# Fitting a minibinder to a charged, loop-rich surface

How does a small protein grip a surface that water already solvates well? That was the problem posed by this site on a head-tail connector protein from Faecalibacillus, where acids, lysines and polar loops surrounded a few hydrophobic side chains.

The target: MLVTLEEAKAYVKYEVTDEDMNDPEIAEDIKNLLRFLDASLKYLKNATGKEFVSNPIAKQYVLICVKELFDDFKGQTKKDPLSTKNLLLEQLKYDNDL

The starting minibinder: EQEVLSRVSSILWEAAQASARSSRETGEPYDAAFDELYGSAFEEVRDVLEAAGVTVTEAQEEEFYQLFLEAREGEVTQPPVRRWARKLLAA

The two are predicted to dock like this:
């Protein structure tokens, strides 16, 4: 698996305890984070025609996509422009190291 | 209990985001809006907790202040704030 849910939690600064999962609002946020992760993974596959497994650039791309979706969901201000994300995607289209 | 957790979390988060926005606009980390936004947020949270039967101690006020600072910097989101409020309600 290219990006795990635990890696996504750490990247978006939404780490939880076992007890937090008894809080239904936190549990719902985690469910949405997983949905964003699944969507980001599918988008990369569709955009590149490749199913990446361990490529570090692909991992970073997916994490950036997840954070953008999650930050928008939480109403947080974005800092970075699209240029970094676009550069990674273009490189990945020609990267045969899965 | 869920209503109290959600109100406390929302009050802190919205005030911290407003303070961060003001700081970016003024260029000052602790501008005039900081004191207003923090003070108003703590007073509102204290009122919510007191209505639920909880008296906020000085130590707990300091914990809230630290959560507010961390939220301003994007280092804290909802779970630590909700844990803080949950502990107060359970005591």
């Amino acid at each position: 698996m290219l990006v795990t849910l635990e890696e996504a939690k750490a990247y978006v600064k939404y780490e939880v305890t076992d007890e937090d999962m008894n809080d239904p609002e936190i549990a719902e946020d985690i469910k949405n984070l997983l949905r964003f992760l699944d969507a980001s993974l599918k988008y990369l596959k569709n955009a590149t025609g490749k199913e990446f497994v361990s490529n570090p650039i692909a991992k970073q791309y997916v994490l950036i996509c997840v954070k953008e979706l999650f930050d928008d969901f939480k109403g947080q201000t974005k800092k970075d422009p699209l240029s970094t994300k676009n550069l990674l995607l273009e490189q990945l289209k020609y990267d045969n190291d899965l | 209990e869920q209503e109290v957790l959600s109100r406390v979390s929302s009050i802190l988060w919205e005030a911290a985001q407003a303070s961060a926005r003001s700081s970016r606009e003024t260029g000052e980390p602790y501008d005039a809006a900081f004191d207003e936004l923090y003070g108003s947020a703590f007073e509102e949270v204290r009122d919510v907790l007191e209505a639920a039967g909880v008296t906020v101690t000085e130590a707990q006020e300091e914990e809230f202040y630290q959560l507010f600072l961390e939220a301003r910097e994007g280092e804290v989101t909802q779970p630590p704030v909700r844990r803080w409020a949950r502990k107060l309600l359970a005591a």

Every structure here was predicted, and every verdict on binding came from scoring those models rather than from measurement. All swaps were in the binder, the contact partners named belong to the target, and each candidate was compared with the working design, the best so far.

## Glutamine 2 to tyrosine, proline 79 to arginine, arginine 82 to valine

Gln2 rested on target Pro24, and Pro79 on Tyr14, Val16 and Ile26. Arg82 touched Ile26 and formed salt bridges with Asp23 and Glu25. Predicted affinity fell sharply. No reliable pose emerged, perhaps because a charge entered a hydrophobic patch while another left its acidic partners.

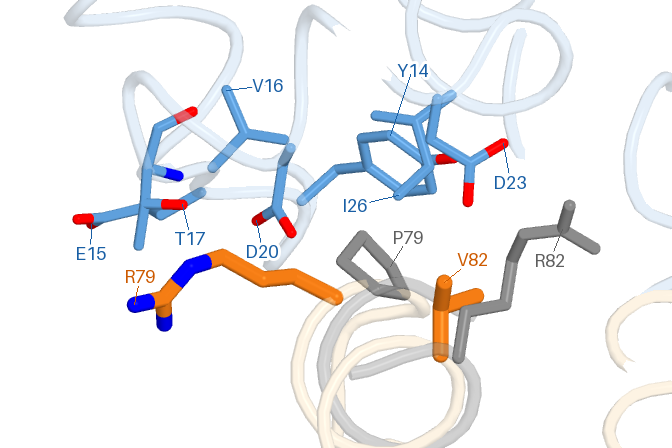
Proline 79 to arginine and arginine 82 to valine, overlaid on the earlier pose near Tyr14, Asp23 and Ile26, with old side chains gray, new ones orange and target residues blue. Only one of the repeated predictions is pictured each time, with dashes for its possible hydrogen bonds; the text goes by what most predictions agree on, which may be fewer bonds.

## Serine 23 to alanine, threonine 77 to valine, glutamine 78 to glycine

Binder Thr77 hydrogen-bonded to the target's Lys13 backbone and touched Tyr14. Gln78 only grazed the target, and Ser23 had no steady partner. This candidate was predicted to bind worse. Its placement was uncertain, but valine lacks the bonding hydroxyl, and glycine may have loosened helix 4.

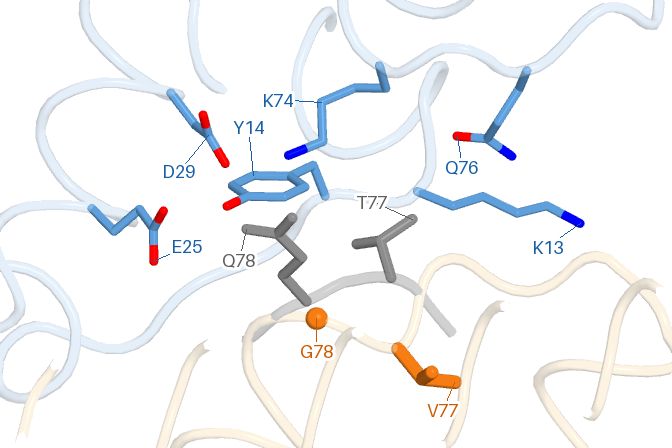
Threonine 77 to valine and glutamine 78 to glycine, near target Lys13 and Tyr14.

## Serine 6 to lysine, glutamate 75 to isoleucine, arginine 83 to lysine

Ser6 hydrogen-bonded to target Glu25, while Glu75 and Arg83 paired with Lys13 and Asp20, respectively. The combination was computed to be strongly unfavorable. The binder could not be placed reliably, possibly because several polar pairings were disturbed together.

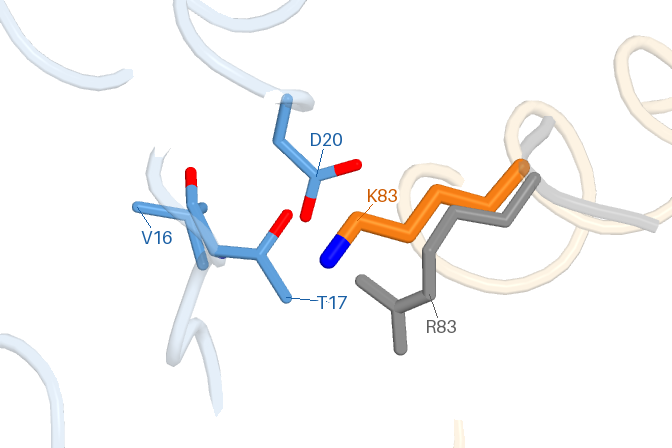
Arginine 83 to lysine, overlaid on the earlier pose near target Asp20.

## Glutamate 75 to valine, arginine 82 to glutamate, arginine 83 to valine

All three formed salt bridges: Glu75 with target Lys13, and the arginines with Asp20, Asp23 and Glu25. By the score, the result was far inferior. It had no convincing pose, and Glu82 was probably repelled by those acids.

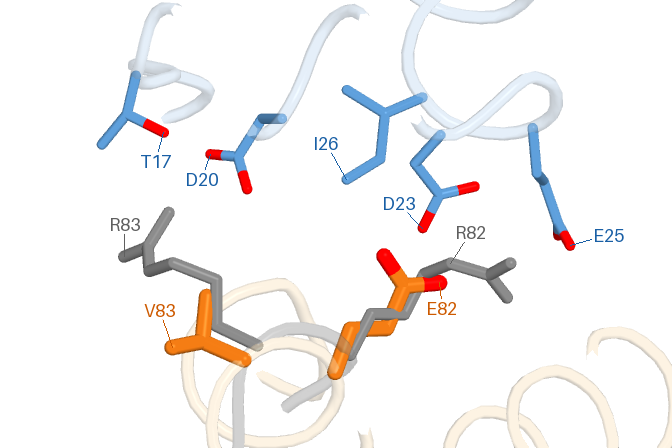
Arginine 82 to glutamate and arginine 83 to valine, overlaid on the earlier pose near target Asp20, Asp23 and Glu25.

## Arginine 24 to tyrosine, glutamine 78 to aspartate, arginine 82 to glutamate

Arg24 brushed target Thr77, Gln78 lay near Glu25 and Asp29, and Arg82 bridged Asp23 and Glu25. Predicted binding was much worse. The pose was unresolved, though adding carboxylates beside an acidic patch likely hurt.

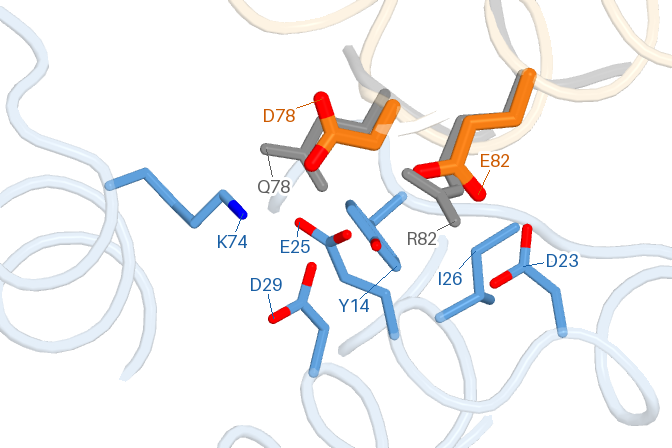
Glutamine 78 to aspartate and arginine 82 to glutamate, overlaid on the earlier pose near target Asp23, Glu25 and Asp29.

## Arginine 24 to asparagine, threonine 77 to isoleucine, proline 79 to serine

Binder Thr77 and Pro79 both leaned on target Tyr14, while Arg24 scarcely reached the interface. Predicted affinity fell. No dependable pose resulted; losing the threonine's bond to Lys13 and the proline's nonpolar ring may have contributed.

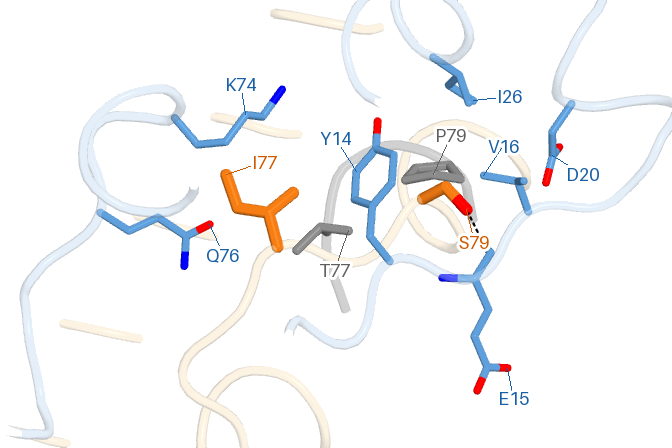
Proline 79 to serine and threonine 77 to isoleucine, near target Tyr14 and Ile26.

## Valine 76 to histidine, arginine 86 to alanine

Val76, in a binder loop, had no lasting contact, whereas Arg86 paired with target Asp20 and Asp23. This candidate was predicted to bind better and became the working design.

His76 nestled among target Tyr14, Phe70 and Lys74, hydrogen-bonded to Asp71 and Gln76, and bonded backbone to backbone with Lys13. A polar ring in this mixed pocket plausibly outweighed the salt bridges lost at binder positions 75 and 86.

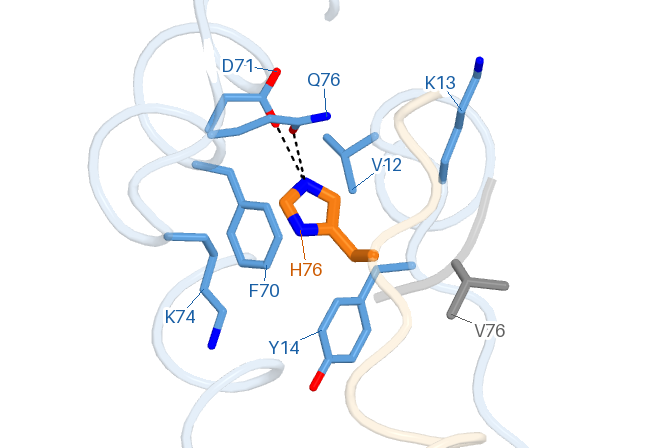
Valine 76 to histidine among target Tyr14, Phe70 and Asp71, with the old binder overlaid on the new pose.

## Tryptophan 13 to methionine, histidine 76 to isoleucine

Trp13 lay against target Gln76 and bonded to the Lys74 backbone, while His76 occupied its pocket. Predicted affinity was essentially unchanged, and the working design stayed. Met13 and Ile76 only skimmed the target, so the contacts did not explain this tolerance.

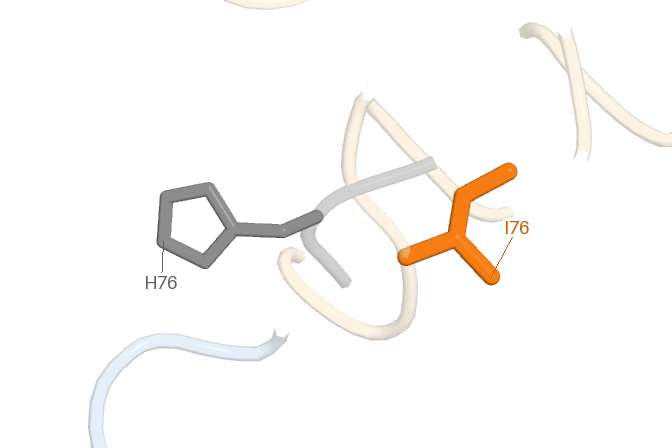
Histidine 76 to isoleucine, with the old binder overlaid on the new pose.

## Glutamine 17 to leucine, glutamate 75 to tyrosine

Gln17 touched target Gln76 and hydrogen-bonded with Thr77, and Glu75 rested on Lys13. The pair was computed to be favorable and was kept. Leu17 and Tyr75 still met Gln76 and Lys13, but the bonds to target Thr77 vanished, leaving no clear reason for the gain.

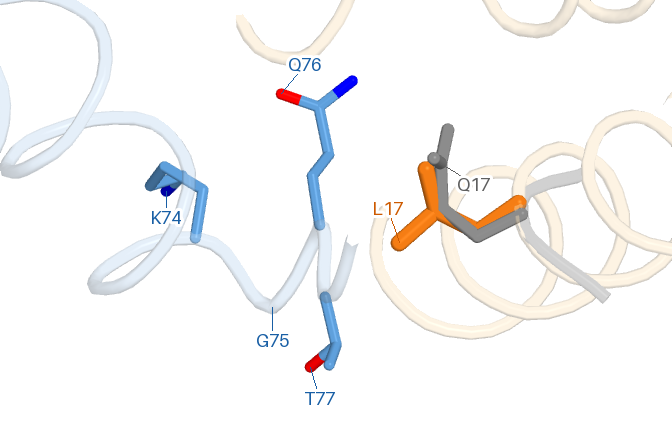
Glutamine 17 to leucine, near target Gln76 and Thr77.

## Glutamate 1 to serine, leucine 17 to asparagine, alanine 86 to arginine

Only Leu17 had a steady partner, target Gln76. Predicted affinity rose, and all three swaps went forward. Asn17 kept that contact, Ser1 stayed free, the restored Arg86 paired with Asp23, and binder Gln78 gained a hydrogen bond to Asp29. Better charge matching was a plausible cause.

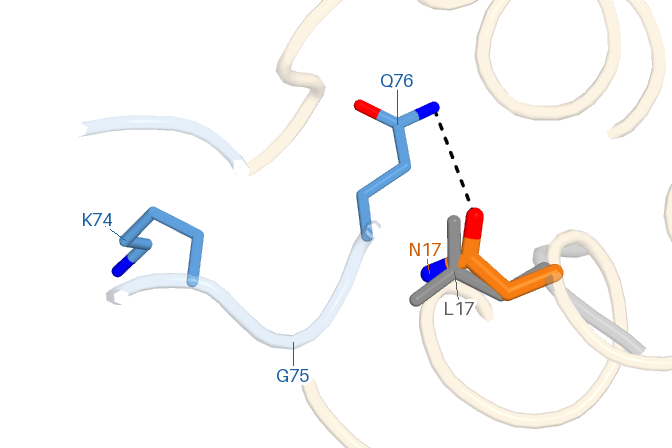
Leucine 17 to asparagine, near target Gly75 and Gln76.

## Valine 45 to alanine, glutamine 78 to phenylalanine

Val45 made no steady contact; Gln78 bonded to target Asp29 and the Glu25 backbone. The candidate was far inferior by the score. Phe78 pressed against Glu25 and Ile26 without those bonds, and binder Trp13 lost its bond to Lys74. The ring may have suited these polar surroundings poorly.

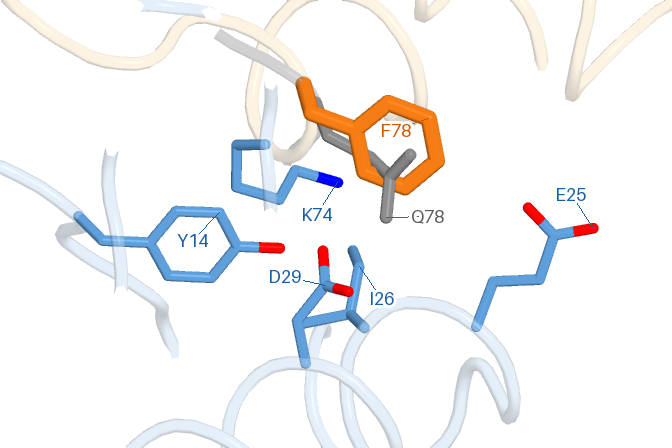
Glutamine 78 to phenylalanine, near target Glu25, Ile26 and Asp29.

## Serine 6 to threonine, asparagine 17 to leucine, arginine 83 to methionine

Ser6 grazed target Glu25, Asn17 touched Gln76, and Arg83 paired with Asp20. Predicted affinity fell steeply. Thr6 bonded to Glu25 and Leu17 stayed on Gln76, but Met83 lay uncharged against Glu19 and Asp20. The missing salt bridge probably mattered, though binder His76 and Gln78 also lost hydrogen bonds.

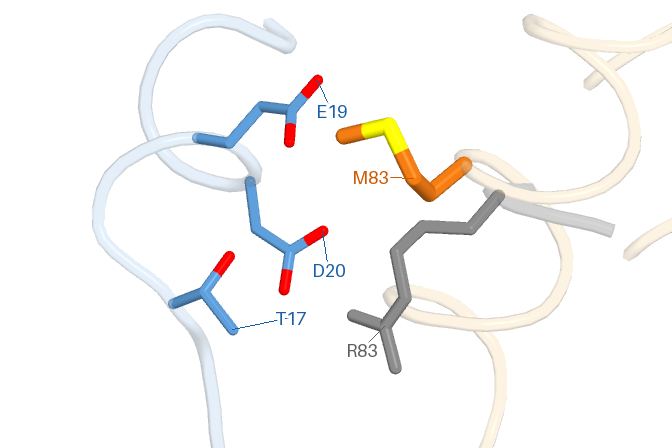
Arginine 83 to methionine, near target Glu19 and Asp20.

## Alanine 20 to isoleucine, glutamate 73 to aspartate, glutamine 78 to phenylalanine

Ala20 lacked a partner, Glu73 made a backbone hydrogen bond to target Lys13, and Gln78 bonded to Glu25 and Asp29. These swaps were computed to be highly unfavorable. Ile20 reached target Thr77 and Lys79, and Asp73 kept its bond, so suspicion fell on Phe78, which again traded hydrogen bonds for packing.

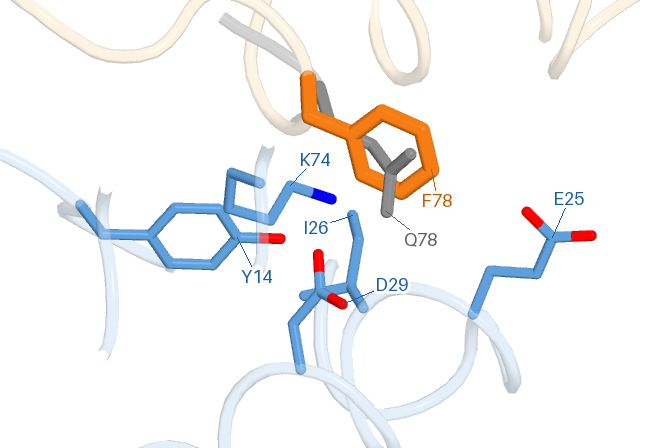
Glutamine 78 to phenylalanine, near target Tyr14, Glu25 and Ile26.

## Alanine 20 to isoleucine, glutamate 70 to lysine, arginine 72 to glutamate

None of these residues, in helices 1 and 3, consistently met the target. The candidate was superior by the score and became the working design.

Ile20 packed against target Thr77 and Lys79, Glu72 made a backbone hydrogen bond to Lys79, and Lys70 stayed free. Binder Asn17 gained bonds to Thr77, although Gln78 released Asp29. A fuller grip on the target's loop likely helped.

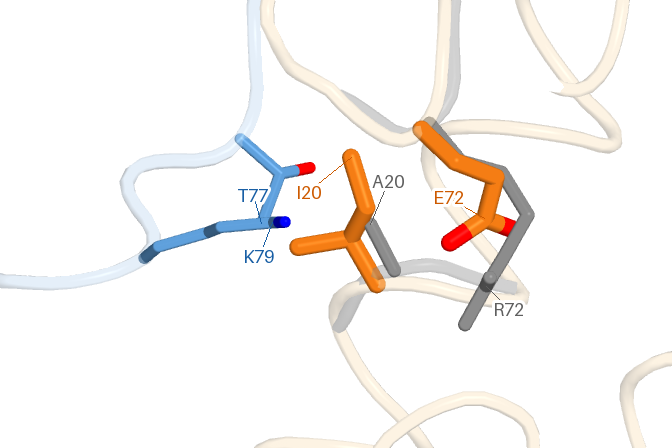
Alanine 20 to isoleucine and arginine 72 to glutamate, near target Thr77 and Lys79.

## Glutamate 44 to glutamine, glutamine 78 to phenylalanine

Glu44 had no regular partner, and Gln78 now merely brushed target Tyr14, Ile26 and Lys74. This version was predicted to bind far worse. Phe78 again met Glu25 and Ile26. With no steady hydrogen bond to lose here, the ring's bulk or its screening of an acid from water seemed the likelier cost.

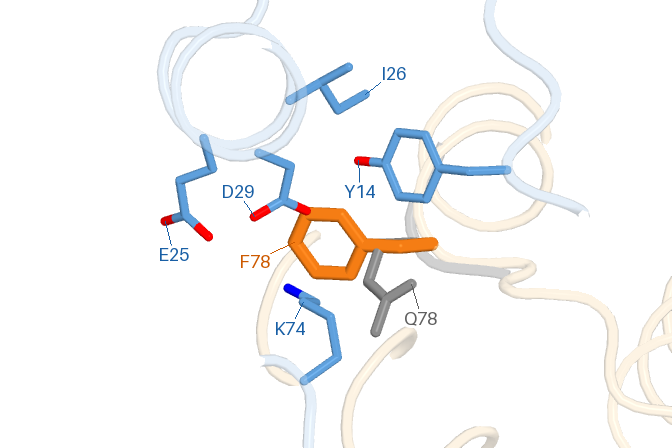
Glutamine 78 to phenylalanine, near target Glu25, Ile26 and Lys74.

## Glutamate 73 to aspartate, glutamine 78 to phenylalanine

Glu73 held its backbone bond to target Lys13, while Gln78 made only glancing contacts. Predicted affinity fell. Asp73 gained a salt bridge to Lys79, as did binder Lys70 to Glu15. However, Phe78 settled on Glu25 and Ile26, and binder Ser6 and Arg82 lost their bonds to Glu25, perhaps through crowding.

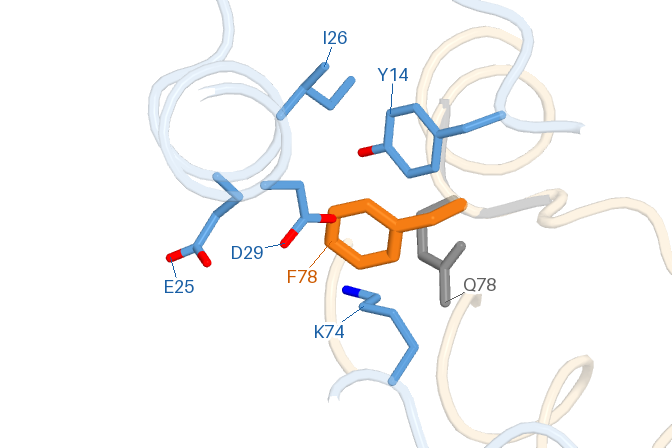
Glutamine 78 to phenylalanine, beside target Glu25 and Ile26.

## What the predictions favored

The best design came from the candidate combining Ile20, Lys70 and Glu72. It also carried Ser1, Asn17, Tyr75 and His76, and was predicted to bind far better than the start.

Its sequence: SQEVLSRVSSILWEAANASIRSSRETGEPYDAAFDELYGSAFEEVRDVLEAAGVTVTEAQEEEFYQLFLKAEEGYHTQPPVRRWARKLLAA

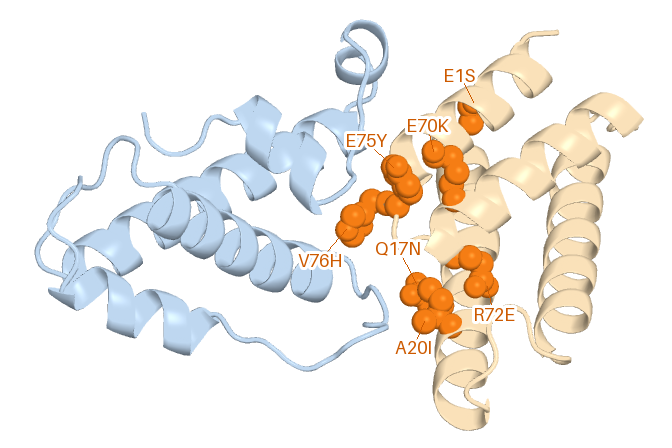
The whole final complex, with the target pale blue, the binder pale orange and side chains that differ from the start as orange spheres.

On binder helix 4, the predictions favored arginines at 82, 83 and 86 facing target Asp20, Asp23 and Glu25, with compact, nonpolar Pro79 against Tyr14 and Ile26. On helix 1, aromatic Trp13, polar Asn17 and hydrophobic Ile20 lined the target stretch from Lys74 to Lys79. In the binder loop, Tyr75 covered target Lys13 and His76 bonded to Asp71, although replacing His76 and Trp13 together was tolerated.

Because swaps came in groups, individual roles remained inferences. Still, the predictions consistently disfavored candidates that removed positive charge at binder position 82 or 83, replaced the binder's Thr77 or Pro79, or put phenylalanine in place of the flexible, polar Gln78.